The target is a bacterial TusA-related sulfurtransferase.

Target sequence: MDIKLVNRSKVKSSKKRTSKFKPLLEAIEKLKPGGQAVEVSYTNEKNINSMRTAVYQFGKQNDIKVKSRRDADNKKIYFFRDK

Starting antibody Fv, numbered sequentially along its heavy (H:) and light (L:) chains: VH: EVQLVESGGGLVQPGGSLRLSCAASGFPFSKKNMNWVRQAPGKGLEWVGEIEREKSGYTTHYAESVKGRFTISRDDSKNSLYLQMNSLKTEDTAVYYCARFAPGYYGSSNSEVEKVPWGQGTTVTVSS VL: DIVMTQTPLSLSVTPGQPASISCKSSQSLDDDNNNFYLNWVLQKPGQSPQRLIYEASKRDSGVPDRFSGSGSGTDFTLKISRVEAEDVGVYYCMQDDSGYTFGQGTKLEIK

The two are predicted to dock like this:
């Protein structure tokens, strides 16, 4: 395990960070129960896991009951809210 | 300490109206969805409705049994949740609880869950 | 609406003995990522309800490990390995998949 001390200035402000999933999370925030779904096309299986984790954490932090369904045949994942 | 305290219950005639209040403390109320649940005497729990947080646009959802008669509202500046009950029926007789439900997590990696606080309840009796 | 059916509706248990409560839903409460939209709630005599189990099997803070939840799909079970006097009350399953629905409740008594 490689451990070292770094200056606090290397720790980025949360206000200036953008998640690589920022456009997705903005779409998730607009979801309505039983409304339209967010469709995401993907090419890489491990991107799906990272994407789902980010969406789920965002939903918890914002009290949004977001769900997902994967369509592996068409390489799509859907995020939505049930009624 | 998280607290929810209901008030405003009482005796009312069928067809009447009553407004319940729930005072919240100990959590960031404006960032949370809030729920009403009722329990008729000697019966089980029944969900009444939900109002979503400010950033979700205060959207409301109701059980079919109360839709069109009950209205949920909130005043985040007062940390207060309300239930306006109109056209009351004898089957609306119950103890009414306010509660906060945590949404489920997607995935198995998140083990932290906020406690689901419930109030002590306020009794509504609808009787001739 | 999702219907939740509990069995038994009443249960009388000798202290120190196990108890088991079944909950069946009218539709599946899990998804393709092992999320489970099933909760167990206890209402002790004269008290407000309190959640014991969330996500079918996860204990809330402060809940003794003699309580365990299991199941998937439409079939879920709450088990108490050794019932104590403080466990008396009414146990409800509750789905939070689509809206919220409670089972009828199971009254646990000590004999």
């Amino acid at each position: 395990m490689d451990i070292k001390l770094v200056n606090r200035s290397k720790v980025k402000s949360s206000k200036k960070r953008t998640s690589k999933f920022k456009p997705l999370l903005e779409a998730i925030e607009k979801l309505k129960p039983g409304g339209q779904a967010v469709e995401v096309s993907y090419t890489n299986e491990k991107n799906i896991n990272s994407m789902r984790t980010a969406v789920y954490q965002f939903g918890k932090q914002n009290d949004i009951k977001v769900k997902s369904r994967r369509d592996a045949d068409n390489k799509k994942i859907y995020f939505f809210r049930d009624k | 300490e998280v607290q929810l305290v209901e008030s405003g219950g009482g005796l009312v005639q069928p067809g009447g109206s009553l407004r319940l209040s729930c005072a919240a403390s100990g959590f960031p109320f404006s960032k949370k969805n809030m729920n009403w649940v009722r329990q008729a005497p000697g019966k089980g729990l029944e969900w009444v409705g939900e109002i979503e947080r400010e950033k979700s646009g205060y959207t409301t959802h109701y059980a079919e049994s109360v839709k069109g008669r009950f209205t949920i509202s909130r005043d985040d500046s007062k940390n207060s949740l309300y239930l306006q009950m109109n056209s009351l029926k004898t089957e609306d007789t119950a103890v009414y609880y306010c509660a906060r439900f945590a949404p489920g997590y997607y995935g198995s990696s998140n083990s932290e869950v906020e406690k689901v606080p419930w109030g002590q309840g306020t009794t509504v009796t609808v009787s001739s | 609406d999702i219907v939740m059916t509990q069995t038994p509706l009443s249960l009388s248990v000798t202290p120190g003995q196990p108890a088991s409560i079944s909950c069946k839903s009218s539709q599946s409460l899990d998804d393709d990522n092992n999320n489970f939209y099933l909760n167990w709630v206890l209402q002790k005599p004269g008290q407000s309800p309190q959640r014991l189990i969330y996500e079918a099997s996860k204990r809330d803070s402060g809940v003794p490990d003699r309580f365990s939840g299991s199941g998937s799909g439409t079939d879920f079970t709450l088990k108490i390995s050794r019932v104590e006097a403080e466990d008396v009350g009414v146990y409800y399953c509750m789905q939070d998949d689509s809206g919220y629905t409670f089972g009828q409740g199971t009254k646990l008594e000590i004999k």

All structures and binding effects described here are predicted by computation; none comes from a laboratory measurement.

The L:Y37W mutant, in CDR-L1, is computed to be neutral relative to the starting design. L:Tyr37 only grazes target Lys67, whereas the larger tryptophan ring lies against target Lys65 and Lys67. Elsewhere, H:Tyr105 meets target Gln61 and L:Asp32 hydrogen-bonds to the backbone of target Arg70. The added contacts bring no clear predicted benefit, and tyrosine is retained.

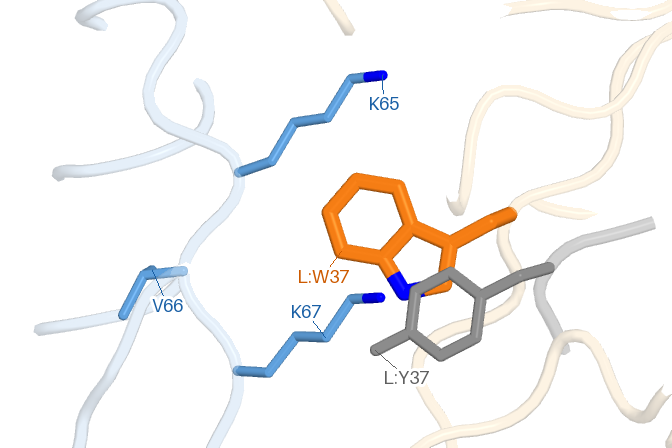
L:Y37W beside target Lys65, Val66 and Lys67, with the old side chain in gray, the new one in orange and target residues in blue. Only one of the repeated predictions is pictured each time, with dashes for its possible hydrogen bonds; only those that persist from model to model count as bonds in the text.

In CDR-L3, the charge reversal L:D97K is also computed to be neutral and is not kept. L:Asp97 forms a salt bridge with target Lys67 and hydrogen-bonds to it through its own backbone. Lysine gives up both interactions and puts like charges close together. A new hydrogen bond from the H:Ser56 backbone to target Lys32 may compensate, or the original pairing may contribute little.

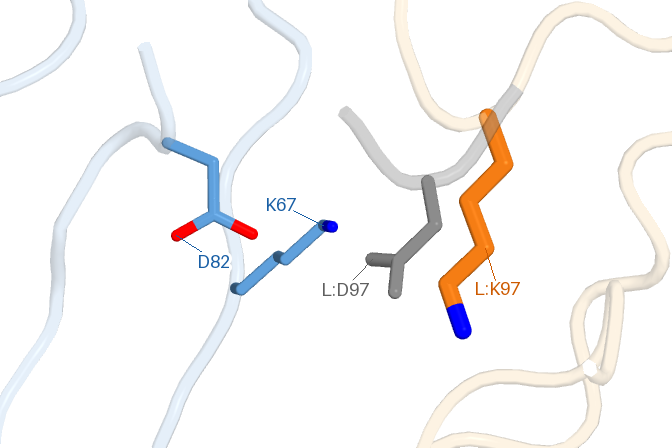
L:D97K with target Lys67 and Asp82.

H:Y105Q, in CDR-H3, is computed to make no appreciable difference, so the starting design stands. H:Tyr105 has no persistent target contact in that design, and glutamine only brushes target Lys60. A hydrogen bond appears between L:Asn35 and target Tyr56 without shifting the outcome.

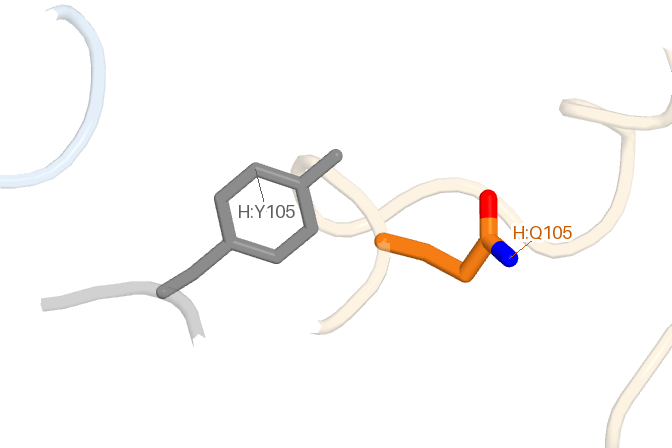
H:Y105Q, with the old binder overlaid on the new pose and no target residue near enough to draw.

At the same position, H:Y105I is computed to be neutral as well and is set aside. Unlike the tyrosine, isoleucine rests against target Lys60. Aromatic, polar and branched aliphatic side chains thus fare alike here, which suggests a permissive position.

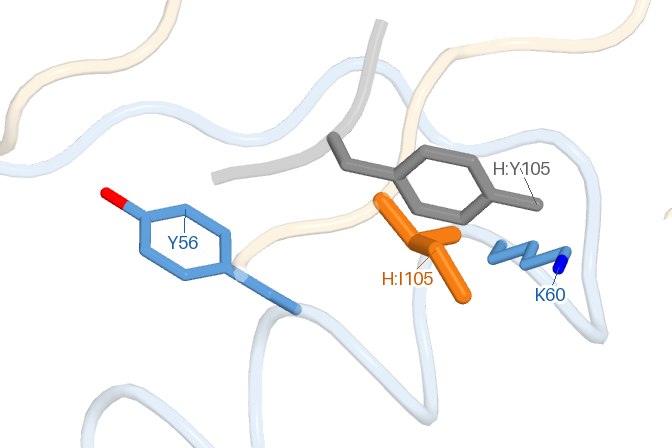
H:Y105I with target Tyr56 and Lys60.

The CDR-H2 edit H:R53N is computed to be unfavorable and is dropped. H:Arg53 lies against Asn62, at the end of a target helix, and hydrogen-bonds to its backbone. The mutant cannot be placed reliably on the target, so its contacts are unknown. Asparagine can donate hydrogen bonds too, but may be too short to reach this partner.

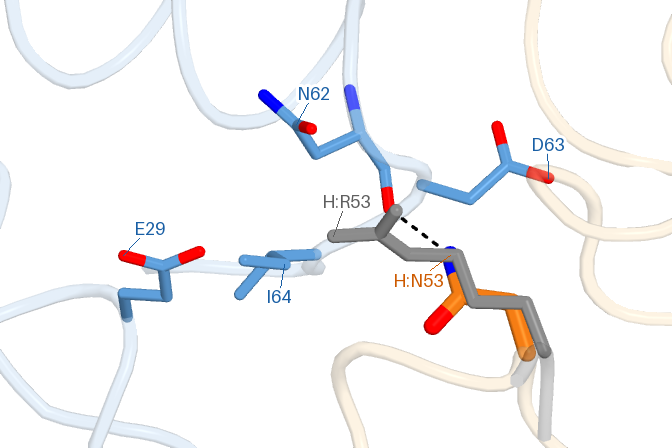
H:R53N with target Glu29, Asn62, Asp63 and Ile64.

Serine at this site, H:R53S, is likewise computed to be unfavorable. No dependable binding geometry emerges to replace the arginine's hold on target Asn62. Both substitutes are short and uncharged, suggesting that reach, positive charge or both matter near target Glu29 and Asp63. H:Arg53 stays.

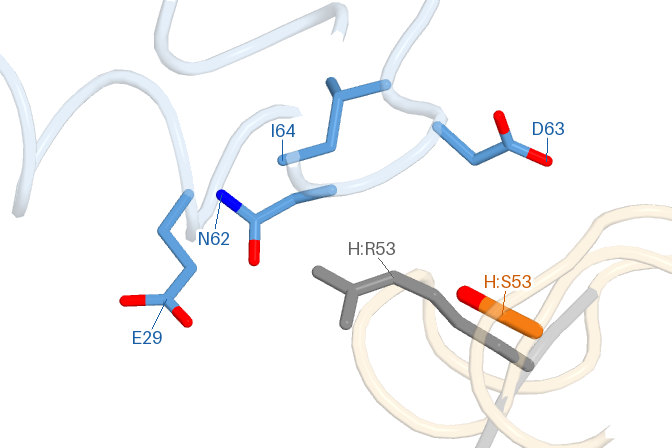
H:R53S with target Glu29, Asn62, Asp63 and Ile64.

L:N33A, in CDR-L1, is computed to be favorable, and this mutant becomes the best design so far. L:Asn33 makes only marginal contact with target Arg52, while alanine sits against Tyr56 on the target helix. A small nonpolar group plausibly suits that aromatic ring better than an amide, which must shed water to pack closely.

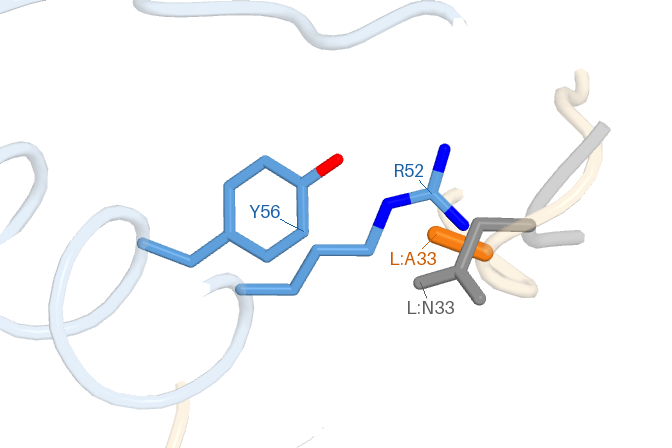
L:N33A with target Arg52 and Tyr56.

With L:N33A carried forward, the CDR-L1 edit L:Y37E is computed to be strongly unfavorable and is rejected. The tyrosine's contact with target Lys67 is slight, yet the glutamate mutant yields no trustworthy pose, despite offering a complementary charge. Since tryptophan is tolerated, an aromatic ring here may support the shape of the binder's loops.

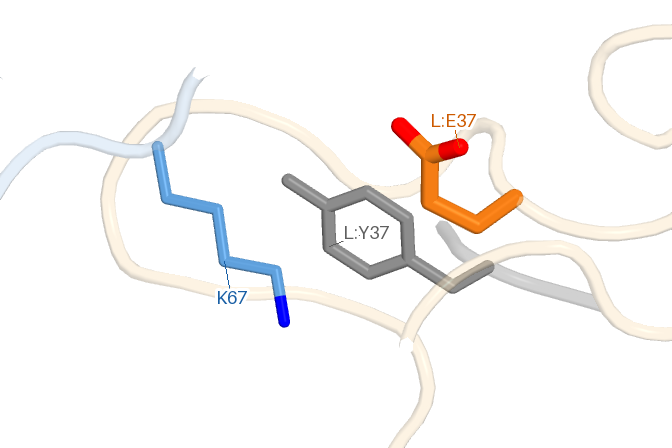
L:Y37E with target Lys67.

Within CDR-H3, H:G104E is computed to be unfavorable and is not adopted. Neither glycine nor glutamate contacts the target consistently, and the mutant even gains a hydrogen bond between L:Tyr100 and target Lys65. The contacts do not explain the result; the loop may need glycine's backbone freedom.

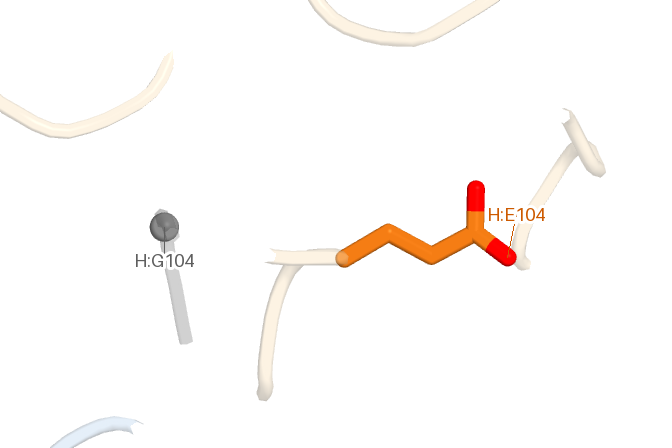
H:G104E, with the old binder superimposed on the new pose and no target residue within drawing range.

The H:E52G mutant, in CDR-H2, is computed to be highly unfavorable. H:Glu52 forms a salt bridge with target Arg81, and with glycine in its place the binder's position becomes uncertain. The charge pair is probably an anchor, although extra loop flexibility could add to the penalty. Glutamate is retained.

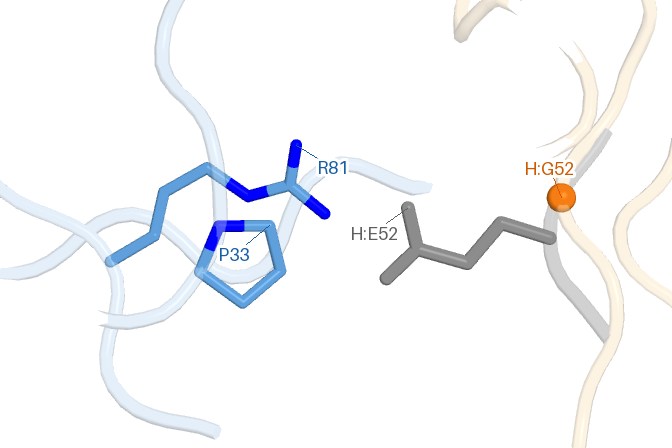
H:E52G with target Pro33 and Arg81.

In CDR-H1, H:N33D is computed to be strongly unfavorable and is discarded. H:Asn33 fits closely against target Asp63, hydrogen-bonding to it through its own backbone and also bonding to the backbone of that residue. The mutant gives no reliable complex. Aspartate has nearly the same shape, so the likely causes are the lost amide donor and a negative charge beside the target's carboxylate.

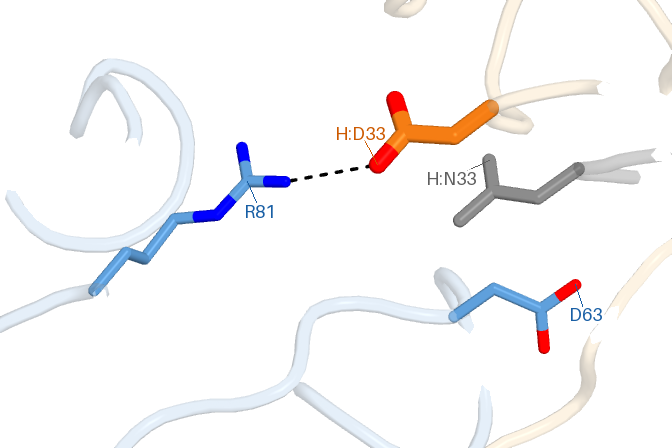
H:N33D with target Asp63 and Arg81.

The neighboring edit H:K32R is computed to be favorable and joins L:N33A in the best design so far. H:Lys32 scarcely reaches target Asp63, whereas arginine presses against it and forms a salt bridge. Because the charge is unchanged, the gain probably reflects geometry: the flat guanidinium group extends farther and pairs well with a carboxylate.

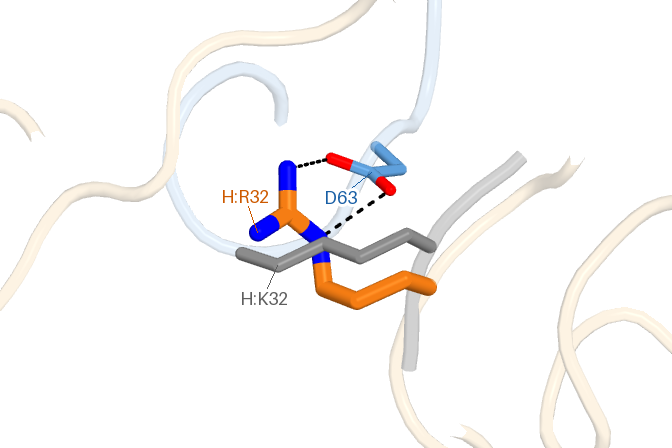
H:K32R with target Asp63.

Against this updated design, H:K55G in CDR-H2 is computed to be neutral and is not carried forward. Lysine and glycine both make only glancing contact with target Glu29 in this background, so the side chain appears dispensable. The mutant adds hydrogen bonds from H:Arg32 to the target Gln61 backbone and from H:Asn110 to the target Gln57 backbone. H:Asn110 also settles against target Gln61, all without net predicted benefit.

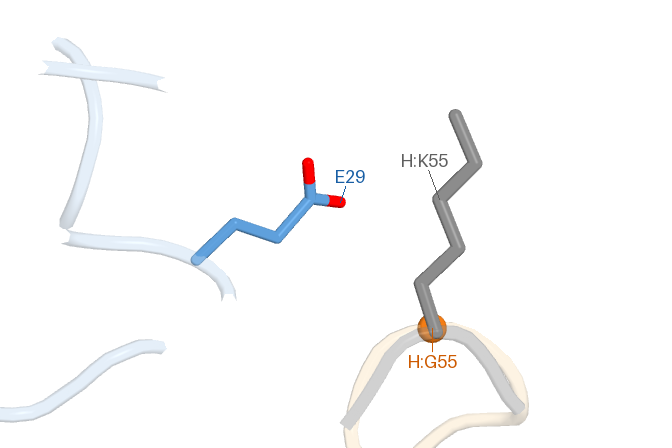
H:K55G with target Glu29.

H:S108D, in CDR-H3, is computed to be unfavorable, so serine remains. H:Ser108 lightly touches target Gln57 and Gln61, but aspartate holds no stable contact, and H:Tyr105 loses the packing against target Lys60 that it has in the best design so far. A charge with no partner may shift this loop away from the helix.

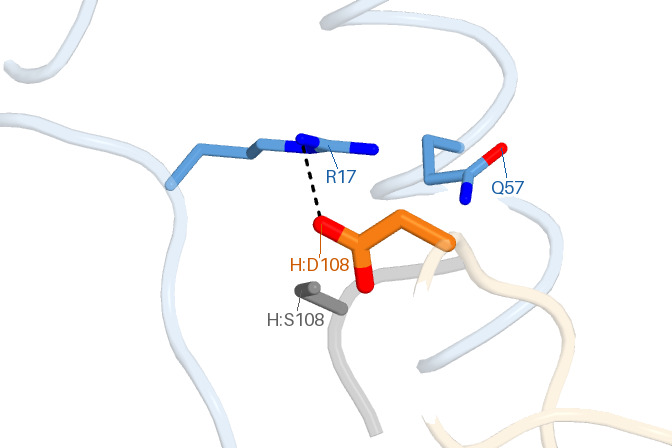
H:S108D with target Arg17 and Gln57, the old binder overlaid on the new pose.

Back in CDR-H1, H:R32H is computed to be highly unfavorable, and arginine is kept. Its packing and salt bridge with target Asp63 give way to a complex too uncertain to interpret. Lysine supports a pose while hardly contacting that aspartate, so the missing bridge is unlikely to be the whole explanation. Histidine is mostly uncharged at neutral pH, and its shorter, ring-shaped side chain may also fit poorly.

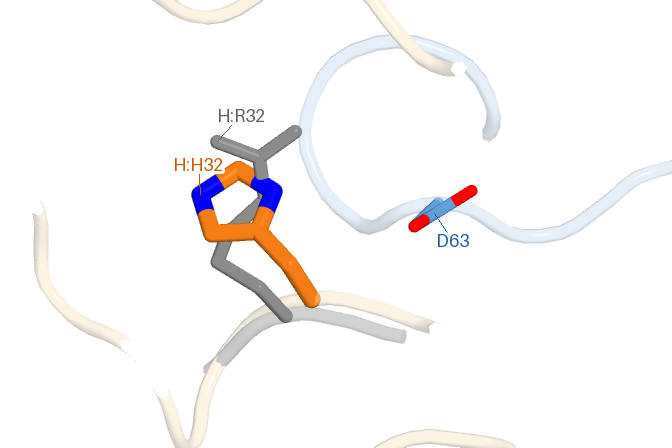
H:R32H with target Asp63.

The CDR-H3 mutant H:S109N is computed to be favorable and becomes the best design so far. Serine only skims target Gln57, while the longer asparagine hydrogen-bonds to it. In addition, H:Asn110 bonds to the backbone of target Gln57 and lies against target Gln61, and H:Arg32 bonds to the backbone of that Gln61. These secondary contacts also appear in the neutral H:K55G mutant, making the direct amide hydrogen bond the likelier source of the gain.

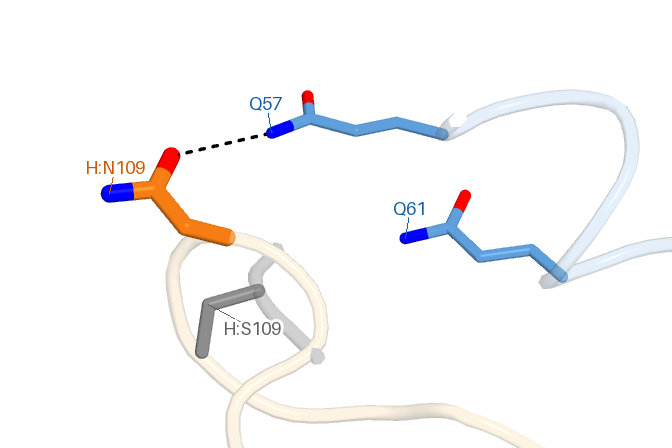
H:S109N with target Gln57 and Gln61.

Near the start of CDR-H3, H:F101L is computed to have essentially no effect and is left out. Neither phenylalanine nor leucine maintains contact with the target. Any structural role within the binder seems to be served by either hydrophobic side chain.

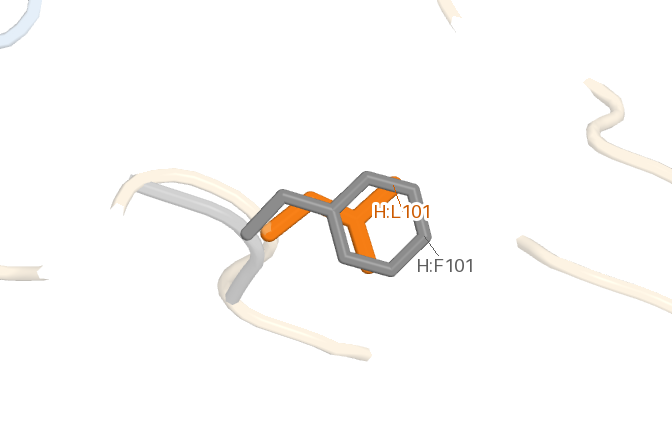
H:F101L, with no target residue close enough to show.

L:N35Y, in CDR-L1, is computed to be strongly unfavorable and is rejected. L:Asn35 hydrogen-bonds to target Lys60, whereas tyrosine instead packs against target Tyr56 and Lys60. H:Lys55 gains a salt bridge with target Glu29, and L:Asp31 a hydrogen bond to target Tyr56. However, H:Asn109 loses its hydrogen bond to target Gln57, and H:Asn110 loses those to target Gln61 and the Gln57 backbone. The bulky ring may reposition the helix against the binder at the expense of CDR-H3.

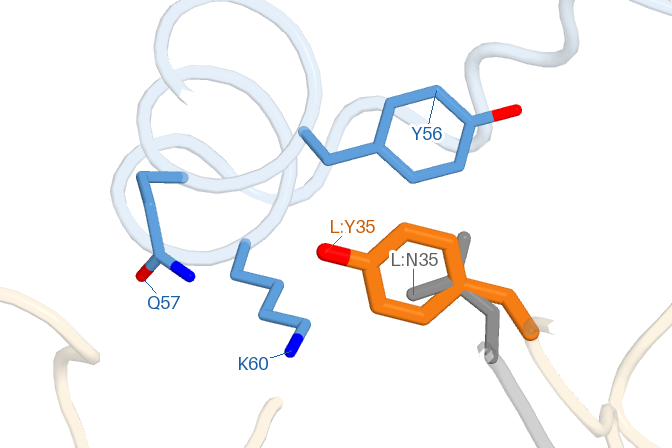
L:N35Y with target Tyr56, Gln57 and Lys60.

The best design overall is H:K32R/H:S109N/L:N33A. It is computed to be far more favorable than the starting design, and its interface is predicted with moderate confidence.

Final sequence: VH: EVQLVESGGGLVQPGGSLRLSCAASGFPFSKRNMNWVRQAPGKGLEWVGEIEREKSGYTTHYAESVKGRFTISRDDSKNSLYLQMNSLKTEDTAVYYCARFAPGYYGSNNSEVEKVPWGQGTTVTVSS VL: DIVMTQTPLSLSVTPGQPASISCKSSQSLDDDANNFYLNWVLQKPGQSPQRLIYEASKRDSGVPDRFSGSGSGTDFTLKISRVEAEDVGVYYCMQDDSGYTFGQGTKLEIK

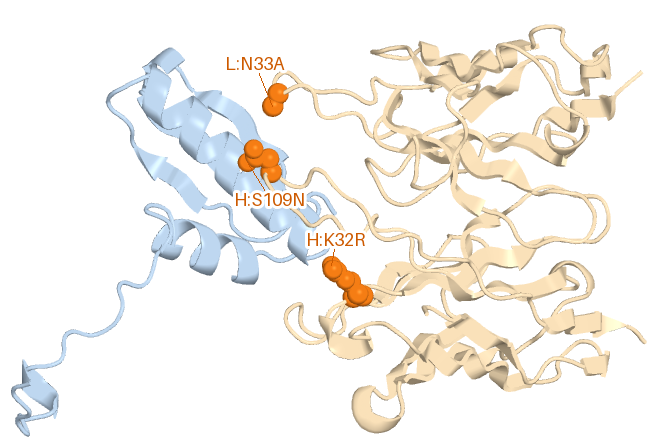
The whole final complex, with the target in pale blue, the binder in pale orange and side chains that differ from the start as orange spheres.

The predictions favor a largely polar binder that grips the target helix spanning Arg52 to Asn62 and the loop that follows it. Target Asp63 is central: of the residues tried, it is best served by arginine at H:32 for a salt bridge and neutral asparagine at H:33 for hydrogen bonding. Nearby, the models favor the carboxylate of H:Glu52 opposite target Arg81, and the long, positive H:Arg53, which in the final complex reaches both target Glu29 and the backbone of target Asn62.

Along the helix, compact side chains are preferred: alanine at L:33 against target Tyr56, asparagine at L:35 for target Lys60, and asparagine at H:109 for target Gln57. H:Asn110 extends this network to target Gln61, while L:Asp32 and L:Glu55 pair with target Arg52 and Lys60, respectively, and CDR-L3 holds target Lys65, though no edit tests these contacts directly. An aromatic residue at L:37 and glycine at H:104 are also favored despite little direct contact. Positions H:55, H:101, H:105 and L:97 tolerate the substitutions tried.

Predicted binding suffers when H:Glu52 or H:Arg53 is shortened, when histidine occupies H:32, or when a bulky ring replaces L:Asn35. Acidic residues at H:33, H:104, H:108 and L:37 are also disfavored, even though the target site is rich in lysine and arginine. Extra contacts alone are a poor guide; the predictions favor modest edits that turn a marginal contact into a well-matched one while preserving the surrounding hydrogen bonds.